Substitutions in a minibinder against ATP synthase subunit alpha

Target sequence: MNVGLSVSRVGSAAQIKAMKQVAGTIKGELAQYREMAAFAQFGSDLDAATQKLLNRGARLVELLKQPQFSPLKTQEQVAVIYAGVNGYLDAIPVNKVRAFEEGLLRFLRDKHADILDGIWAQKSLTDDLKARLKSAVDAFAKSFA

Starting binder: SDEEKKERLFEELKEQVERLIRTLVIFEKAGDEKMVEKIINLIISLVIFYIENGVDEDEILKWLFDN

Predicted structure:
Amino acid sequence: MNVGLSVSRVGSAAQIKAMKQVAGTIKGELAQYREMAAFAQFGSDLDAATQKLLNRGARLVELLKQPQFSPLKTQEQVAVIYAGVNGYLDAIPVNKVRAFEEGLLRFLRDKHADILDGIWAQKSLTDDLKARLKSAVDAFAKSFA
Amino acid sequence: SDEEKKERLFEELKEQVERLIRTLVIFEKAGDEKMVEKIINLIISLVIFYIENGVDEDEILKWLFDN
């Protein structure tokens, strides 16, 4: 029996379940994206969420790059992804996304190490840690601008 | 070559999706369904970016369903 060993780099049952959830939604979402991209070419109306997806691609690639000499710890990746999915990068030029990421992580390590330590210790994000993370990312984003 | 570039891009996508899945599980354990939805949408945006840069959509879908 080769299920789970053959082609997957996803190791836990929870991760396998999450991957299947993504696979189950993505085909329809890709078809929807292609329709909206064609309408944008002709200047037709687009909903704001679709336009945000079109604008985020290059920023997400820059945000998620992890050079092999500079890998992120789990708690740092959580913070970076939190900022990425909650719109903090939407106003930032693509060529400044790396500076934003580096600055955010330095800010968290220097001023909010307790948040990072809490995420690592709990391997989860309690309501309290999430609220503190949101507050810290809000504060950094204001100073970055 | 174009085929070597596409292969490299596909490997990059796989690594990034796996990292996003690990983070997704953290928020799922916390019961944060809104964050789970947002991370799924981020994965979709990422896949779209790689398709626009030449990675084959059918290979991506096959990889996703095989996991």

All structures and binding outcomes here were predicted by computation, and none was tested by experiment.

Round 1 made V25L+I40V+F49V+Y50L, and the predicted association was disfavored relative to the starting binder, which remained the template. Binder V25 had rested on target A14 and Q15, I40 on target Q21, and F49 on target G57, A58 and V61, which Y50 only grazed. The variant could not be placed reliably on the target. Losing the broad F49 ring may have hurt, but no substitution could be singled out.

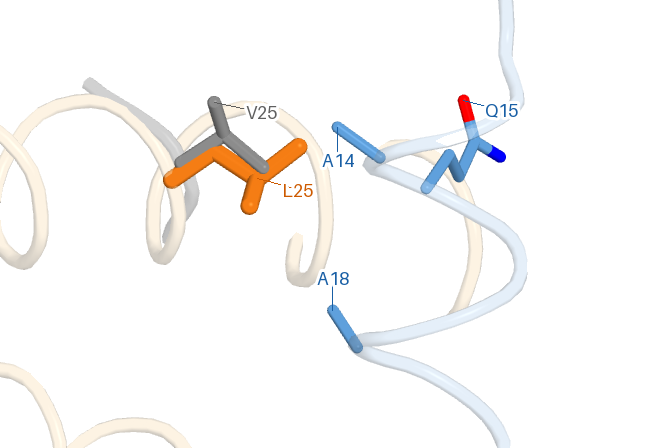
V25L beside target A14, Q15 and A18, with the old side chain gray, the new one orange and target residues blue. Throughout, dashed lines are the polar contacts of just the one model drawn; the discussion ignores those that don't recur across predictions.

In round 2, with R19K+I40D+E57P, the modelled complex seemed about as tightly bound. Binder K19 kept target Q66 and added hydrogen bonds to target Q77 and the L64 backbone. Binder D40 left target Q21, and P57 gave up a salt bridge to target R34. Gains and losses may have cancelled, and the template stayed.

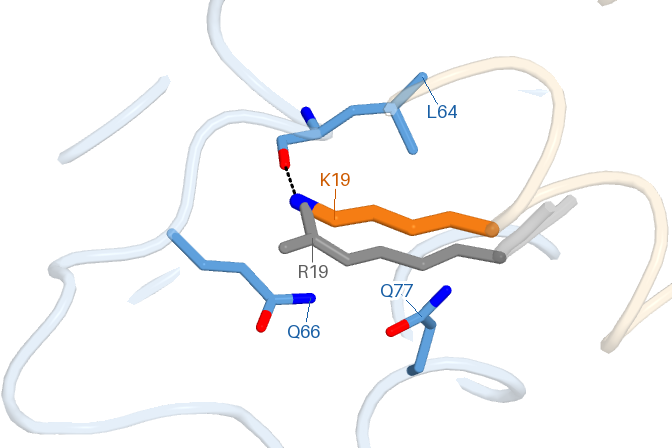
R19K with target L64, Q66 and Q77.

Round 3, I26M+D32Q+L42Y+L61M, lowered predicted affinity and was dropped. Both new methionines reached more of the target, while binder Q32 replaced a salt bridge to target K130 with hydrogen bonds. In helix 2, Y42 kept target L60 and V85 and added G84. A bulky, polar tyrosine may have suited that nonpolar patch poorly, though its effect was not isolated.

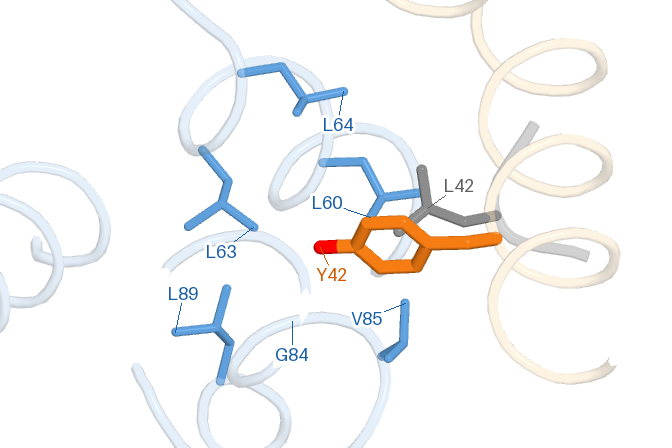
L42Y with target L60, L63, L64, G84, V85 and L89.

Carrying E57P alone in round 4, the binder was essentially unchanged in predicted binding, and the template stayed. The proline in helix 3 lost target L30 and merely leaned on target R34. Binder D58 took over the salt bridge to R34, which probably compensated.

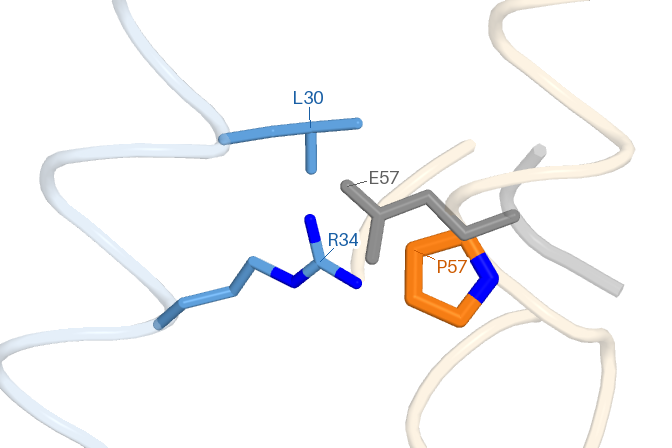
E57P with target L30 and R34.

With E7A+T23V+A30S in round 5, the binder was expected to bind more tightly, and it became the template. In helix 1, V23 kept target V78 and I81 and added Q77. Valine has threonine's shape with a methyl in place of the hydroxyl, a plausible advantage against nonpolar neighbors. Binder S30 gained a hydrogen bond to the target L125 backbone, while position 7 had no lasting contact either way. The credit could not be divided.

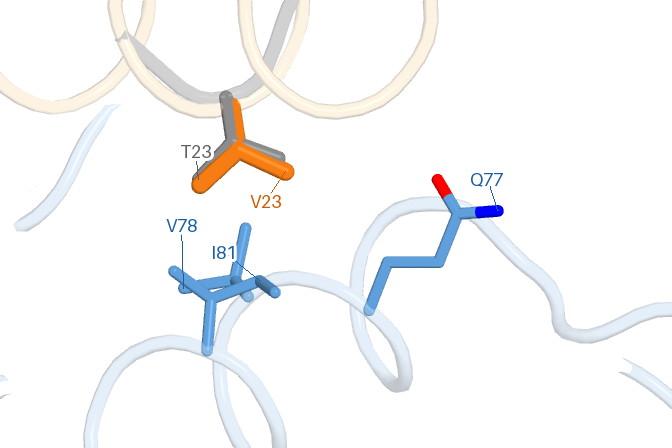
T23V with target Q77, V78 and I81.

Round 6, I21V+R22E+F49Y, left predicted affinity roughly as it was and was not kept. The shorter binder V21 held target Q15 but lost A18 and M19, whereas Y49 touched target A58 as well as V61. Binder position 22 stayed at the fringe with either charge.

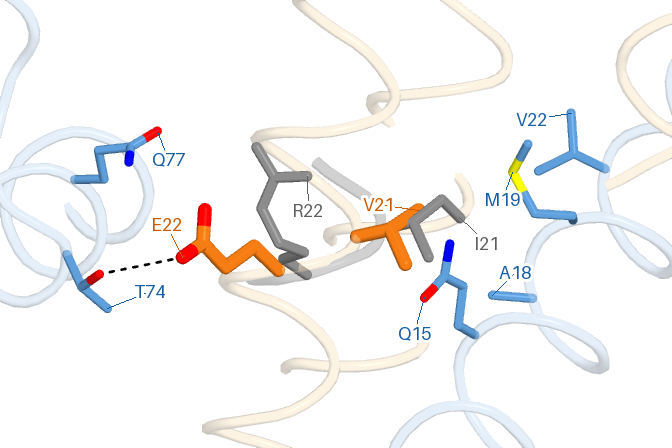
I21V and R22E with target Q15, A18, M19, V22, T74 and Q77.

For the binder carrying L20I in round 7, the predicted association was favored over the template, and the substitution was carried forward. Both isomers sat in helix 1 against target L64 and I81, and nearby binder Q16 and R19 actually lost contacts. The contacts did not explain the gain, though isoleucine's branching near the backbone may have fitted this spot better.

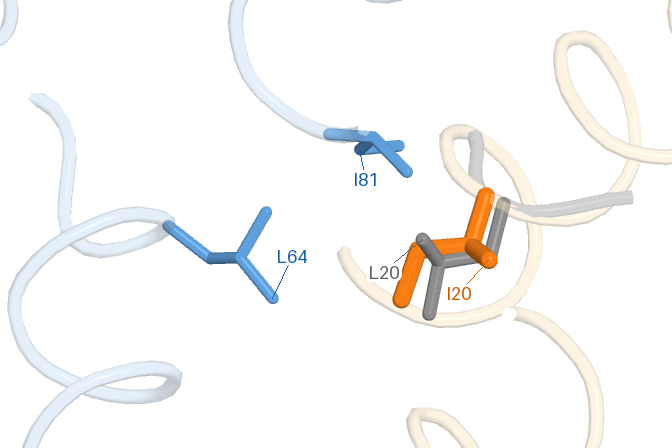
L20I with target L64 and I81.

In round 8, with L61Y, the modelled complex seemed about as tightly bound, so the template stayed. The helix 3 tyrosine kept target L30 and also reached K27. The site apparently had room for a ring without rewarding it.

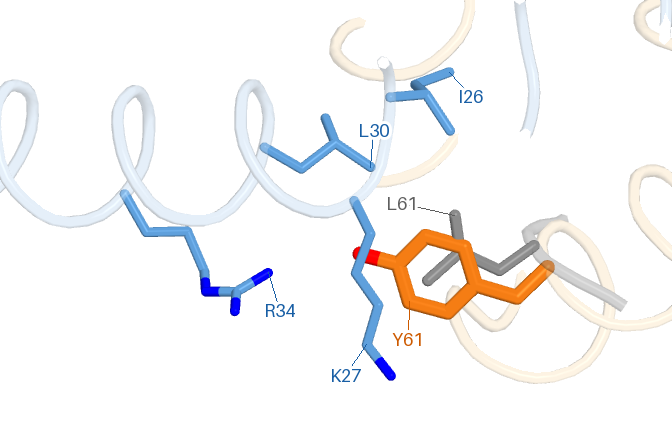
L61Y with target I26, K27, L30 and R34.

Round 9, I26V+F27D+S30M+L64P, sharply lowered predicted affinity and was discarded. No dependable binding arrangement emerged. Binder I26 and F27 had covered target V78 and the K123 to L125 loop, S30 had hydrogen-bonded to that loop, and binder L64 had lain on target A23 and I26. A charge replacing a nonpolar ring and a proline within helix 3 were both plausible causes.

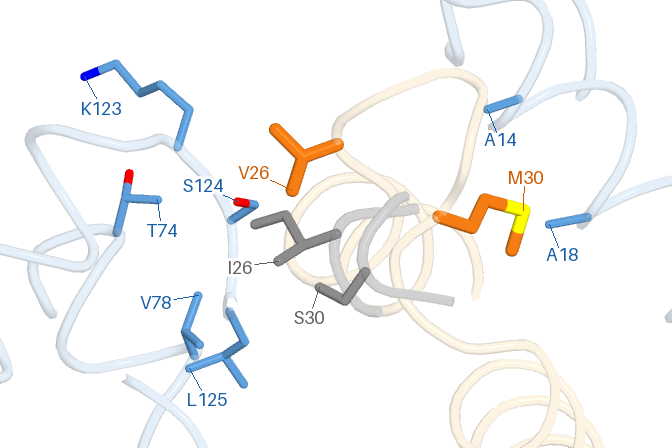
I26V and S30M with target A14, A18, T74, V78, K123, S124 and L125.

Carrying Q16M+R22E+S30G+I40D in round 10, the binder was improved in predicted binding and became the template. Binder Q16 had touched only target L64, but the flexible, nonpolar M16 spread across V61, L64 and K65. Binder G30 lost the serine's hydrogen bond, D40 left target Q21 and T25, and E22 remained peripheral. M16 was the likeliest contributor, although it was never tested alone.

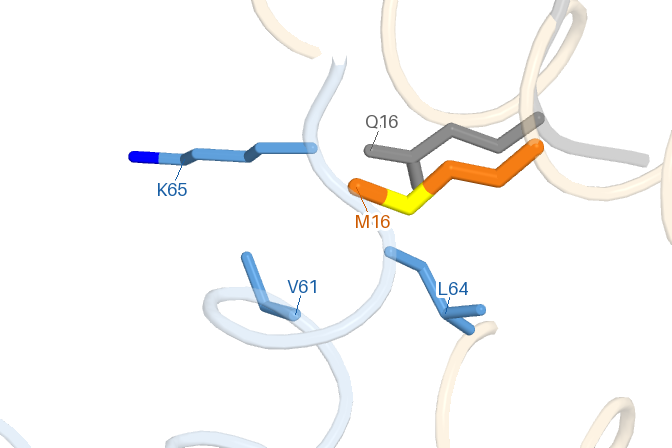
Q16M with target V61, L64 and K65.

With V25T in round 11, the binder was expected to bind about as tightly, and valine was retained. Threonine met the same target residues, A14 and Q15, suggesting that this helix 1 site accepted a small branched side chain with or without a hydroxyl.

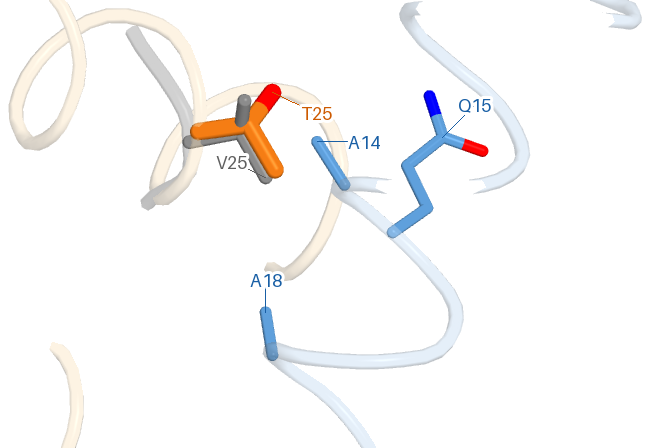
V25T with target A14, Q15 and A18.

Round 12, L42I+S45A+F49A, greatly weakened predicted affinity and was dropped. Binder I42 kept target L60 and V85 but lost L64 and I81, and A49 no longer reached target G57, A58 or V61. Position 45 was marginal before and after. Thinning two nonpolar patches along helix 2 at once probably caused the fall.

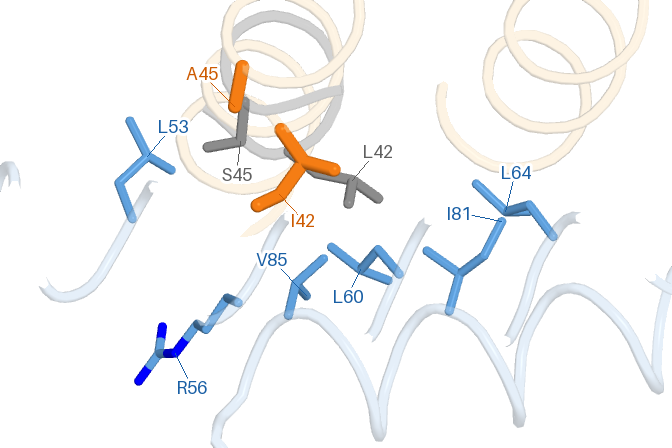
L42I and S45A with target L53, R56, L60, L64, I81 and V85.

For the binder carrying K29E+D32Y+M35H in round 13, the predicted association was disfavored, and the template stayed. Binder Y32, in the loop, traded the salt bridge to target K130 for packing and hydrogen bonds along target L125 to D127. Binder H35 left target Y82 and V85 for K130, while position 29 stayed peripheral. The new polar contacts apparently did not repay the lost ion pair and nonpolar packing.

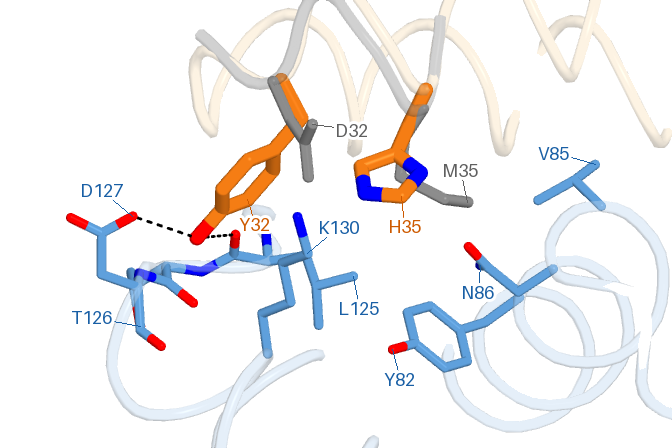
D32Y and M35H with target Y82, V85, N86, L125, T126, D127 and K130.

In round 14, with F49Y alone, the modelled complex seemed about as tightly bound, and phenylalanine was retained. Either ring covered target G57, A58 and V61, where the small glycine and alanine presumably left room for a flat side chain. The hydroxyl added no contact.

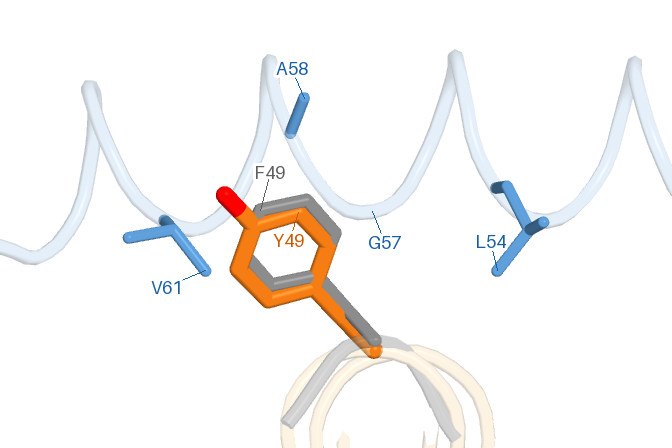
F49Y with target L54, G57, A58 and V61.

Round 15, the reversal I20L, lowered predicted affinity, so isoleucine stayed. Leucine still met target L64 and I81, but binder L42 lost both and M16 lost target K65. This agreed with round 7 and hinted that the shape of position 20 influenced how its neighbors settled.

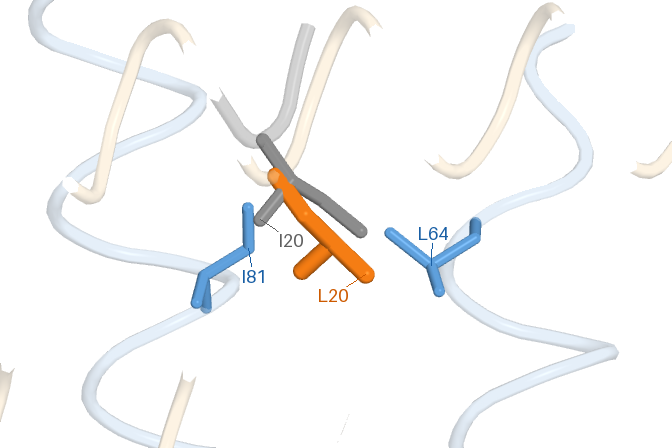
I20L with target L64 and I81.

Carrying M35N+F49Y+F65E in round 16, the binder was essentially unchanged in predicted binding, and the template stayed. Binder N35 exchanged packing on target Y82 and V85 for a hydrogen bond to N86, E65 exchanged packing on target A23 and K27 for a salt bridge to K27, and Y49 kept its patch. Binder L42 again lost target L64 and I81, so neither that loss nor the loss of M35 packing was necessarily costly.

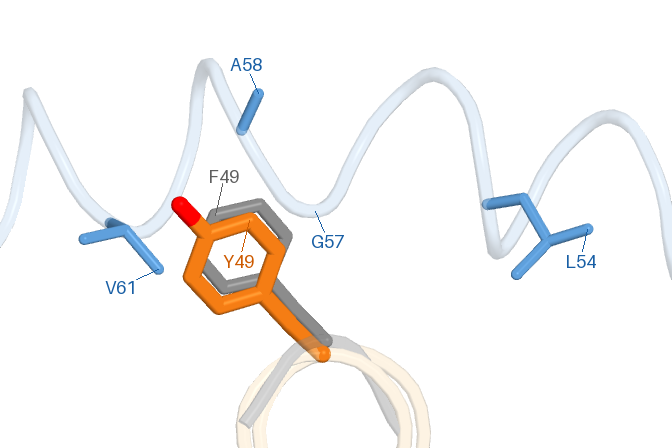
F49Y with target L54, G57, A58 and V61.

With I44V in round 17, the binder was expected to bind about as tightly, and the substitution was not kept. The smaller helix 2 side chain held target E29 and also touched I26, so the missing carbon seemed to matter little.

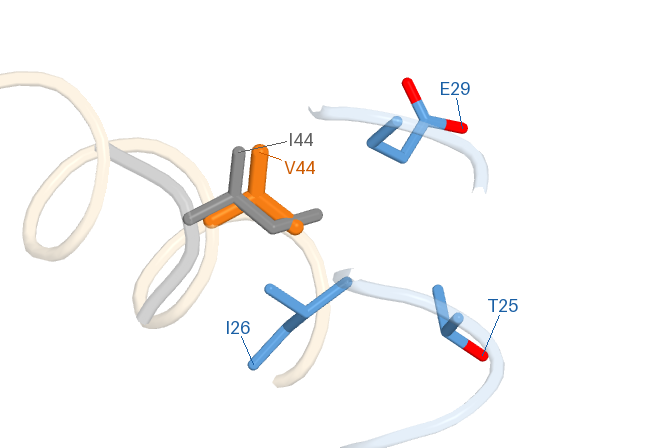
I44V with target T25, I26 and E29.

The best design overall was the round 10 template, carrying E7A+Q16M+L20I+R22E+T23V+A30G+I40D. Its predicted binding was far better than that of the starting binder, and its interface was modelled with confidence.

Final binder: SDEEKKARLFEELKEMVERIIEVLVIFEKGGDEKMVEKIDNLIISLVIFYIENGVDEDEILKWLFDN

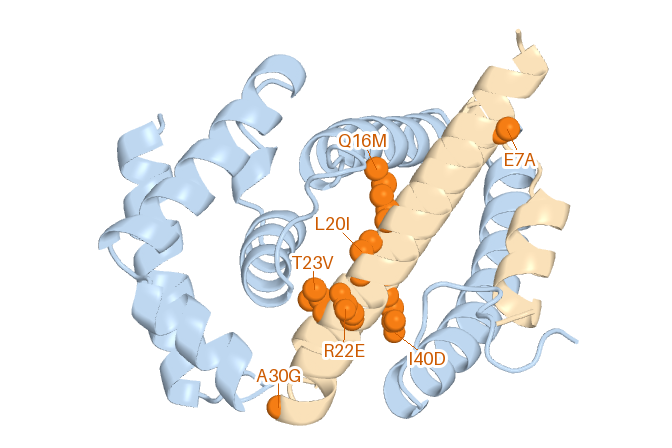
The final complex, with the target pale blue, the binder pale orange and side chains that differ from the start as orange spheres.

The predictions favored a well-fitted nonpolar face over target L60, V61, L64, V78, I81 and V85. The clearest preference was isoleucine over leucine at binder position 20. Methionine at 16 and valine at 23 arrived in improved combinations, and leucine at 42 and phenylalanine or tyrosine at 49 completed that face. Binder I26 and F27 covered target V78 and the loop around S124, with D32 pairing with target K130. Binder V47, I48, L61 and L64 added nonpolar cover across target I26 and L30.

Binder positions 25, 44, 57 and 61 tolerated the single substitutions tried. The changes to avoid, all seen only in combinations, were shrinking the ring at 49, replacing L42 or D32, putting a charge at 27 and putting proline at 64. Extra contacts or hydrogen bonds did not reliably improve predicted binding.